Nanobody design against ATP synthase subunit F

The target is ATP synthase subunit F from an Oscillospiraceae bacterium: MKIKLLTSRTDASIGLRLAGVETVLVRTADQAVKAIEELRSQQDTGLLLITAEMENWCAEQLAAIRKNGRPLVTSVPDSKNGFNQSDTISDYIKNAIGIQID

The starting nanobody, numbered sequentially rather than by an antibody scheme: DVQLQASGGGSVQAGGSLRLSCVASQNISDFLAMGWYRQVPGSQRERVALIFNDLTIYAGSVEGRFTISRDNAKNSIYLQMNNLKPEDSAVYYCRANGDRPYWGQGTQVTVSS

Computed backbone of the complex, before any changes:
Amino acid sequence: MKIKLLTSRTDASIGLRLAGVETVLVRTADQAVKAIEELRSQQDTGLLLITAEMENWCAEQLAAIRKNGRPLVTSVPDSKNGFNQSDTISDYIKNAIGIQID
Amino acid sequence: DVQLQASGGGSVQAGGSLRLSCVASQNISDFLAMGWYRQVPGSQRERVALIFNDLTIYAGSVEGRFTISRDNAKNSIYLQMNNLKPEDSAVYYCRANGDRPYWGQGTQVTVSS
Repeated sequence: MKIKLLTSRTDASIGLRLAGVETVLVRTADQAVKAIEELRSQQDTGLLLITAEMENWCAEQLAAIRKNGRPLVTSVPDSKNGFNQSDTISDYIKNAIGIQID
Repeated sequence: DVQLQASGGGSVQAGGSLRLSCVASQNISDFLAMGWYRQVPGSQRERVALIFNDLTIYAGSVEGRFTISRDNAKNSIYLQMNNLKPEDSAVYYCRANGDRPYWGQGTQVTVSS
């Protein structure tokens, strides 16, 4: 089972990749929908991390995943300075993952 | 079914060290996460340390003193416990998150002043 990030933000992708999270970077809603369907078909995702824009781009796909309960889905909220500070992003995501796993 | 076997507990004086081990019956790369929890009688189990991918999380009361590690070749995780305090006395449980949470039987750690 793996932890994966789906995001439209380059800074989130870099920050999470430095923390050892497999990241998928997308630039359009169509790419995001295709990416989430590929993640589902692989069936190796235990925890899916998303940034805020994915809630809009993949609303139907995320609703189905949350209803099914697998993978677990956790939003990574925006910070005041965005994702410019990888250390801050890493600490936040560690705390969110700890809460979700418990 | 997943079997987790925890060991390495014992009695030690304050300031001492112990190393706990947990061996899983399957490849630990199949789990989302593994970790250590502890429980004193009459209290809820509390999270001590987690490891998932290359990330580690510690309870604030143990940060800087405890280190969780993983050895995929031995299907094992470890908890190195340094500078032990009487407050660290508890039964320590290994946990793995797979399709559901799995628990080991626990190993007693007793720290005397």

All structures and binding effects here come from computation, not measurement.

Trial 1 pairs Leu32→Ile in CDR1 with Asp99→Gly in CDR3 and, against the starting design as incumbent, likely loses on predicted binding. Leu32 rests against target Gly46 and Leu47, while Asp99 has no stable partner. The variant cannot be placed reliably, so its contacts offer no explanation.

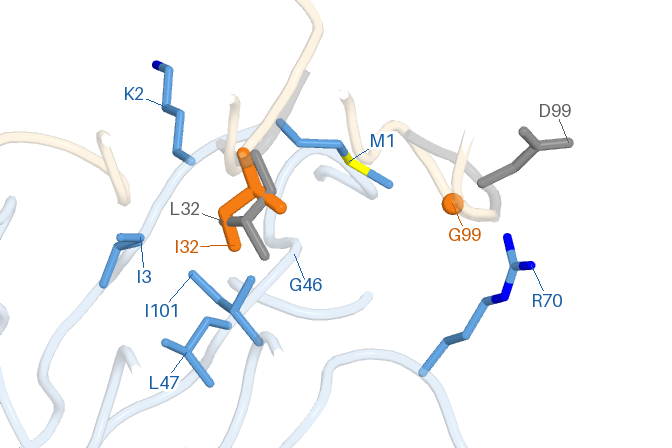
Leu32→Ile and Asp99→Gly near target Gly46, Leu47 and Arg70, with old side chains gray, new ones orange and target residues blue. Dashes in these pictures mark polar contacts in a single prediction; only those that persist from model to model count as bonds in the text.

Trial 2 makes Phe31→Tyr, Ile57→Glu and Asp99→Pro, and the model predicts impaired binding. Phe31 only grazes target Met1, but Ile57 in CDR2 lies against Lys94 on a target helix. The new pose is uncertain. Glutamate could pair with lysine, yet may sacrifice a nonpolar contact with its stem.

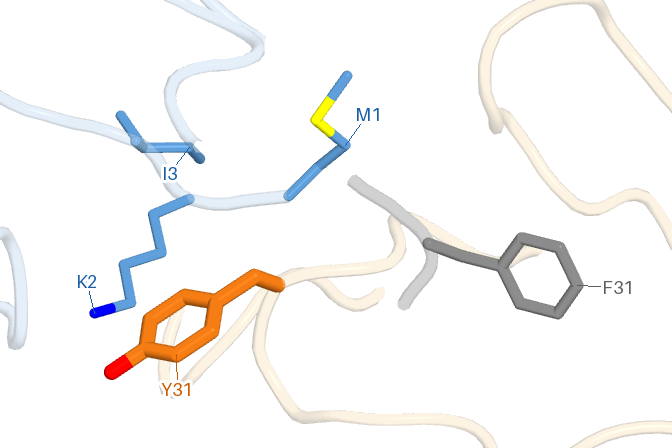
Phe31→Tyr beside target Met1, Lys2 and Ile3.

With Asp54→Ser and Asp99→Glu in trial 3, the binder plausibly binds about the same in the model. Neither aspartate, in CDR2 or CDR3, touches the target consistently, which may explain the indifference, though the variant's placement is doubtful. The incumbent stays.

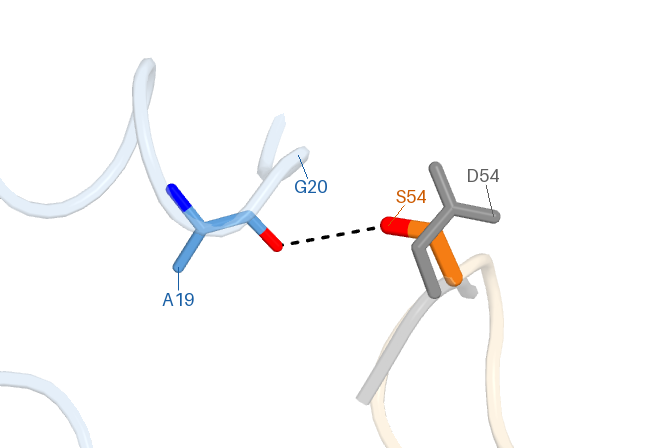
Asp54→Ser near target Ala19 and Gly20.

Trial 4's variant, with Asp30→Ile, Thr56→Ile and Asp99→Glu, probably binds less strongly, by prediction. Asp30 and Thr56 only brush target Met1 and Lys94, respectively, and no dependable pose emerges. Since Asp99→Glu also appears in the preceding tie, suspicion falls on the isoleucines, which put greasy groups at probably exposed positions.

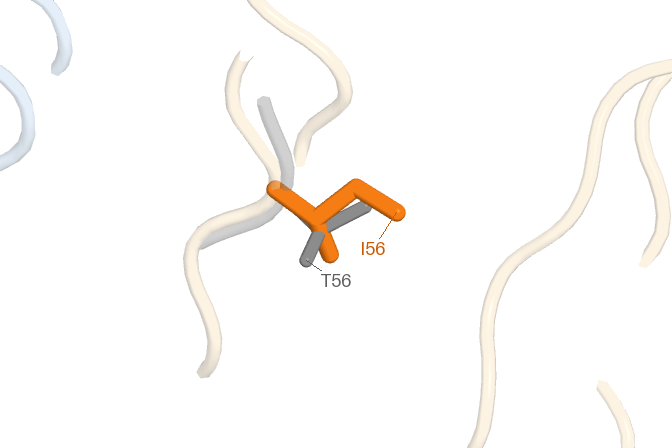
Thr56→Ile, with no target residue near enough to draw.

In trial 5, predicted binding with Ser29→Arg and Leu32→Ile, both in CDR1, roughly holds. Arg29 turns a glancing contact with target Met1 into a hydrogen bond between backbones, while Ile32 keeps target Gly46 but loses Leu47. Gain and loss may cancel, and neither edit is kept.

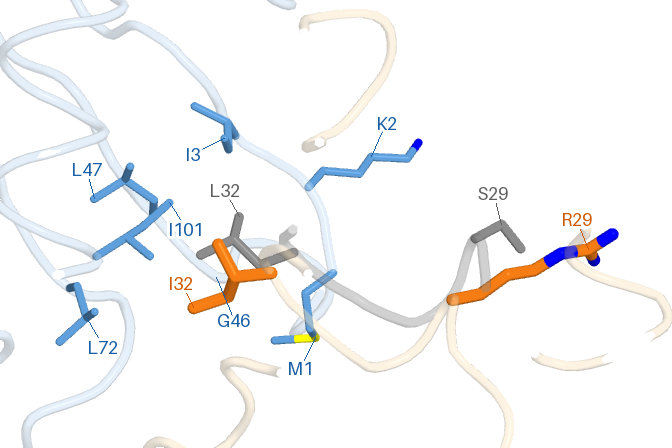
Ser29→Arg and Leu32→Ile near target Met1, Gly46 and Leu47.

With Phe52→Leu and Asp99→Tyr in trial 6, the binder may well bind less avidly in the model. Phe52 in CDR2 covers a hydrophobic patch of target Ile3, Ile97 and Ile101. Leucine may fit it less well, but without a trustworthy pose, the tyrosine could equally be responsible.

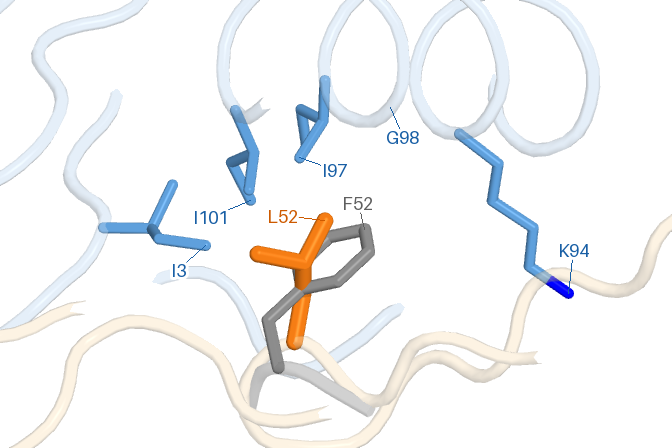
Phe52→Leu facing target Ile3, Ile97 and Ile101.

Trial 7 combines Phe52→Ile with Gly98→Asp and likely wins on predicted binding by a wide margin. Ile52 keeps target Ile3 and Ile101 but gives up Ile97, and position 98 in CDR3 has no regular partner before or after. Elsewhere, binder Leu32 reaches target Ile101, binder Leu55 meets target Ile89, and binder Asp99 forms a salt bridge with target Arg70, while binder Arg95 loses its bridge to target Asp102. This suggests that the loops settle differently, though neither edit can be credited alone. Both enter the incumbent.

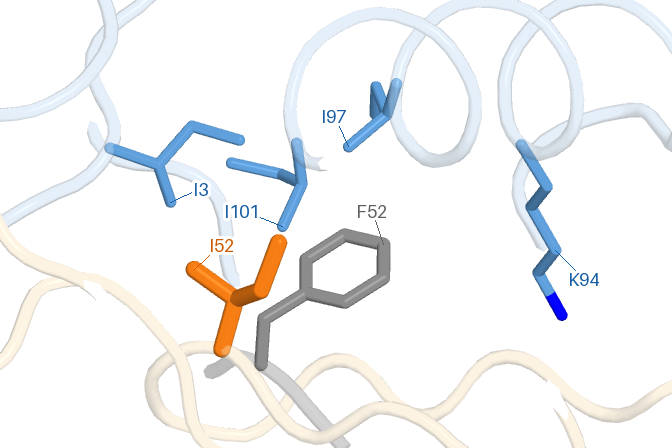
Phe52→Ile among target Ile3, Ile97 and Ile101.

Trial 8 makes Asn53→Leu and Leu55→Val in CDR2, and the model predicts severely impaired binding. Asn53 skims target Met1, and Leu55 leans on target Ile89. The variant's position is unresolved, but valine may be too short to preserve that hydrophobic contact.

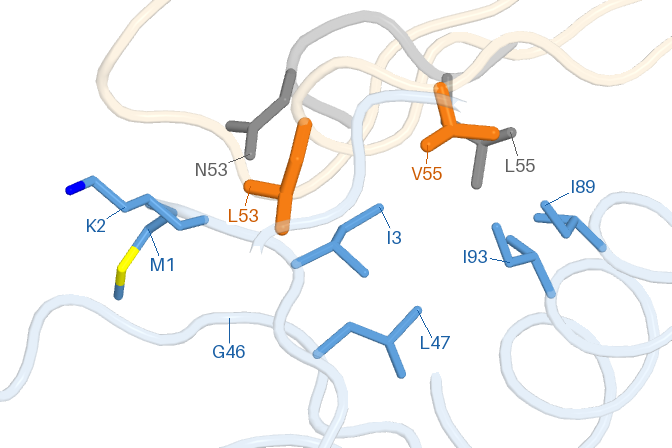
Asn53→Leu and Leu55→Val near target Met1, Ile3 and Ile89.

With Leu55→Phe and Arg95→His in trial 9, the binder plausibly binds far worse in the model. Besides altering the contact with target Ile89, this removes a CDR3 arginine that hydrogen-bonds to the backbone of target Ile101. No reliable pose results. The phenyl ring may crowd its site, and histidine lacks arginine's reach.

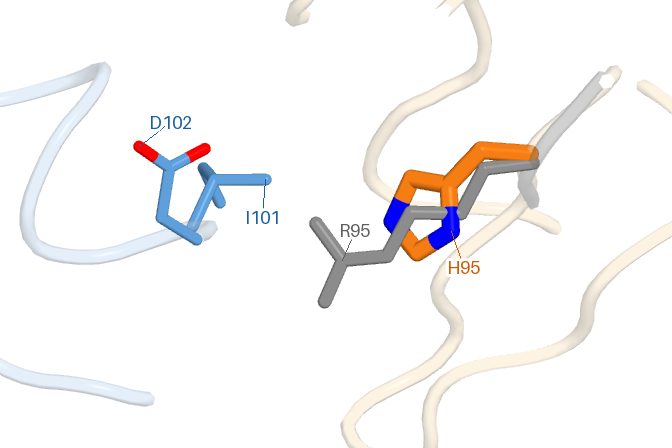
Arg95→His beside target Ile101 and Asp102.

Trial 10's variant, with Leu32→Phe, Ala33→Leu and Leu50→His, is predicted to bind much less strongly. All the original residues touch target Ile101, and Leu32 also meets target Gly46 and Leu47. The model cannot settle on a placement, perhaps because added bulk and a polar ring disrupt a snug nonpolar cluster.

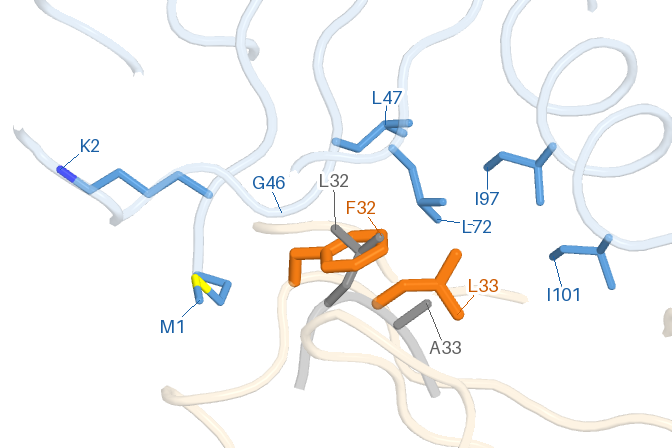
Leu32→Phe and Ala33→Leu around target Gly46, Leu47 and Ile101.

In trial 11, predicted binding with Leu32→Ile, Asn53→Ser and Asn97→Arg improves. Ile32 keeps target Gly46 and trades Leu47 and Ile101 for Leu72, while Ser53 lightly touches target Met1 and Ile3. In CDR3, Asn97 only grazes target Leu72 and Ile101, whereas Arg97 lies along Leu72 and hydrogen-bonds to the backbone of Ile101 and Asp102. Its length and polar tip may outweigh the loss of binder Asp99's bridge to target Arg70, although its effect is not isolated. All three edits carry forward.

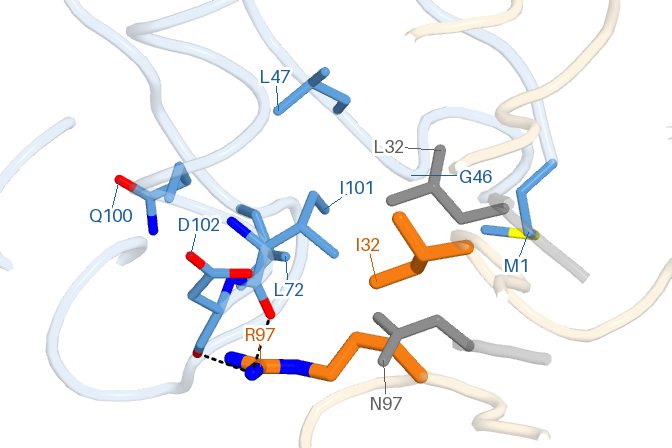
Leu32→Ile and Asn97→Arg near target Gly46, Leu72, Ile101 and Asp102.

With Leu50→Ser, Ile57→Pro and Arg97→Lys in trial 12, the binder may well bind far less avidly in the model. Leu50 covers target Ile101, Ile57 meets target Lys94 and Ile97, and Arg97 holds the target's terminal backbone. The new arrangement is uncertain. Serine offers little hydrophobic surface, proline constrains the chain, and lysine lacks arginine's broad hydrogen-bonding head, so any could contribute.

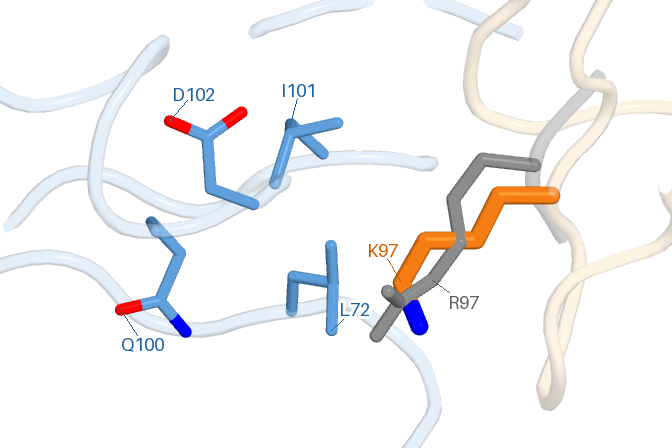
Arg97→Lys near target Leu72, Gln100, Ile101 and Asp102.

Trial 13 brings Phe31→Met and Asp99→Gly and, against the incumbent, likely wins on predicted binding. Position 31 still only brushes target Met1, and Gly99 skims target Leu72 as well as the Gly69 that Asp99 grazes. The gains lie nearby: binder Arg97 hydrogen-bonds to the backbone of target Gln100, and the backbone of binder Asp98 bonds to target Arg70. Glycine may let CDR3 adjust, although the same edit is part of trial 1's loss in a different background. Both edits are kept.

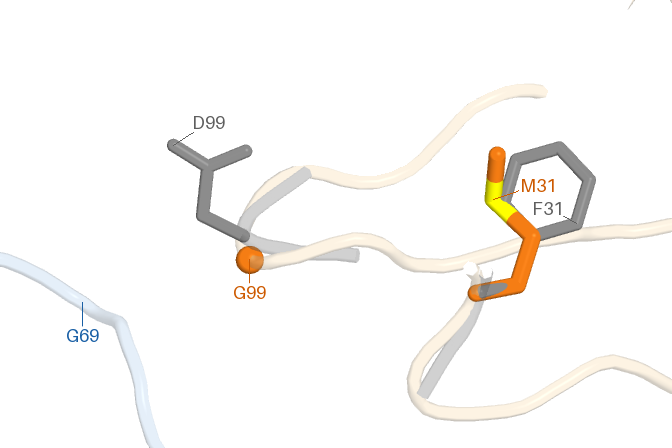
Phe31→Met and Asp99→Gly, with target Gly69 drawn.

Trial 14 makes Ile32→His and Thr56→Glu, and the model predicts impaired binding. His32 keeps target Gly46, bonds to its backbone and adds Met1 and Arg70, but leaves Leu72. Glu56, like the threonine, hardly reaches target Lys94. Binder Asp98 gains a salt bridge with target Arg70, while binder Arg97 loses its bond to target Gln100. The new polar contacts apparently do not repay these losses.

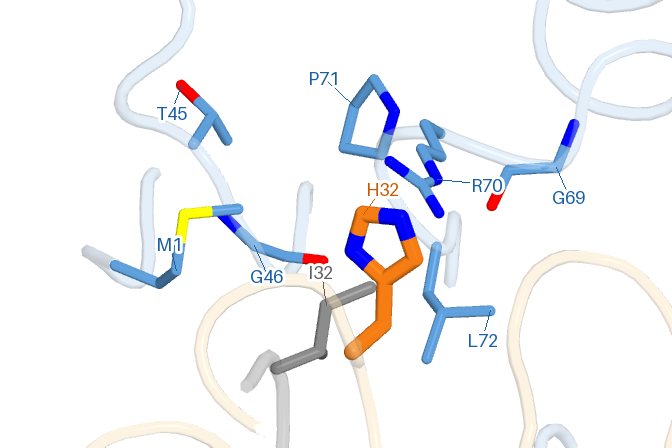
Ile32→His near target Met1, Gly46, Arg70 and Leu72.

With Leu55→Ile and Arg97→Asn in trial 15, the binder plausibly binds worse in the model. Ile55 retains leucine's contacts with target Ile3 and Ile89. Asn97 loses arginine's bonds to the backbone of target Gln100 and Ile101 and only grazes Leu72 and Ile101, while framework Arg47 no longer nestles against target Asp102. The shorter side chain at 97 is the more visible explanation.

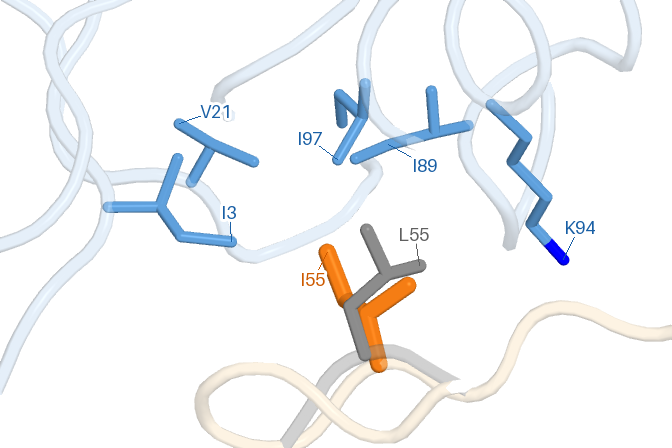
Leu55→Ile beside target Ile3 and Ile89.

Trial 16's variant, with Ser29→Ala, Leu55→Ser and Ile57→Arg, is predicted to bind much less strongly. Ser29 bonds to target Met1 through its backbone, which alanine could also do. The pose is unreliable, but the CDR2 edits seem likelier causes: serine strips hydrophobic cover from target Ile3 and Ile89, and arginine puts positive charge beside target Lys94.

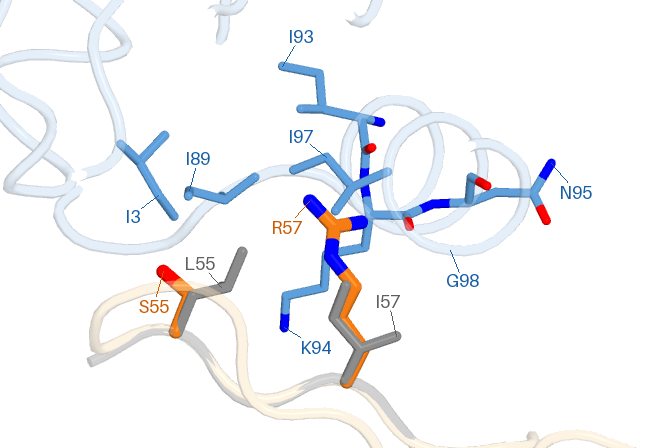
Leu55→Ser and Ile57→Arg near target Ile3, Ile89, Lys94 and Ile97.

In trial 17, predicted binding with Ile32→Phe and Asp98→Ser worsens sharply. Ile32 fits against target Gly46 and Leu72, and Asp98's backbone bonds to target Arg70. No convincing placement is found. Phenylalanine at 32 also features in trial 10's large loss, hinting at crowding, though removing a negative charge near Arg70 could matter too.

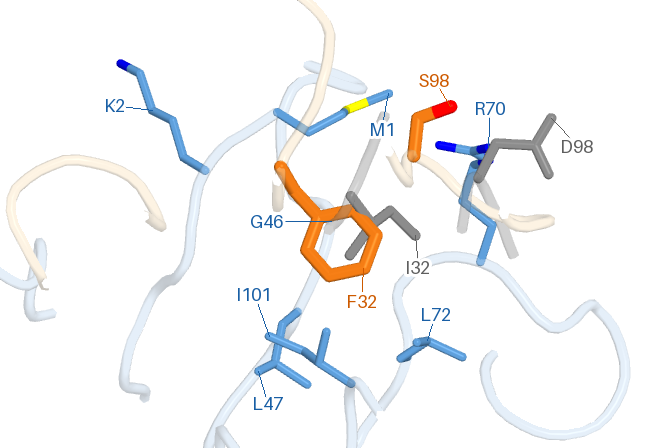
Ile32→Phe and Asp98→Ser near target Gly46, Arg70 and Leu72.

With Leu55→Ile and Ile57→Leu in trial 18, the binder may well bind less avidly in the model. Position 55 still meets target Ile3 and Ile89, and position 57 still meets target Lys94 and Ile97, so the contacts do not explain the loss. Side-chain branching may matter, and Leu55→Ile may share responsibility for trial 15.

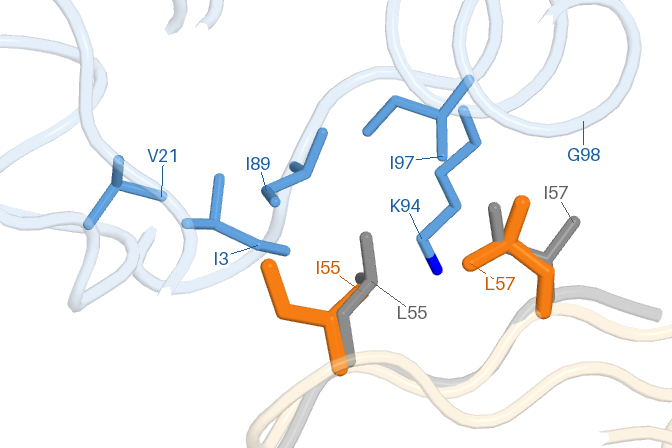
Leu55→Ile and Ile57→Leu against target Ile3, Ile89, Lys94 and Ile97.

The best design overall comes from trial 13 and carries Phe31→Met, Leu32→Ile, Phe52→Ile, Asn53→Ser, Asn97→Arg, Gly98→Asp and Asp99→Gly. It is predicted to bind far better than the start, with a confidently modelled interface.

Its sequence is: DVQLQASGGGSVQAGGSLRLSCVASQNISDMIAMGWYRQVPGSQRERVALIISDLTIYAGSVEGRFTISRDNAKNSIYLQMNNLKPEDSAVYYCRARDGRPYWGQGTQVTVSS

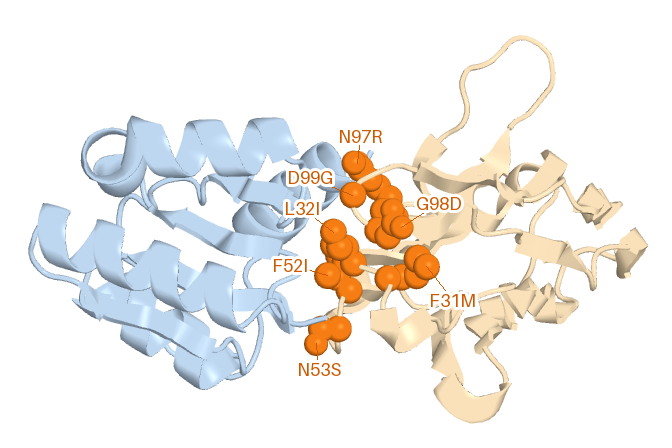
The whole final complex, with the target pale blue, the binder pale orange and side chains that differ from the start as orange spheres.

For this target, the predictions favor aliphatic side chains over its hydrophobic surface: binder Ile52 and Leu55 at target Ile3, with Leu55 also at Ile89, binder Ile57 at target Lys94 and Ile97, binder Ala33 and Leu50 at target Ile101, and binder Ile32 at target Gly46 and Leu72. They also favor long hydrogen-bond donors at the target's C-terminus, where binder Arg95 and Arg97 bond to the backbone. Framework Tyr37 and Arg47, never varied, engage target Asp102. Binder Asp98 and a flexible Gly99 appear to suit the target loop around Arg70.

The predictions disfavor variants with rings at binder positions 32 or 55, polar residues at 50, 55 or 57, or shorter replacements for the CDR3 arginines. Even exchanging leucine and isoleucine in CDR2 can carry a predicted cost. Because every trial combines edits, these preferences for individual positions remain inferences.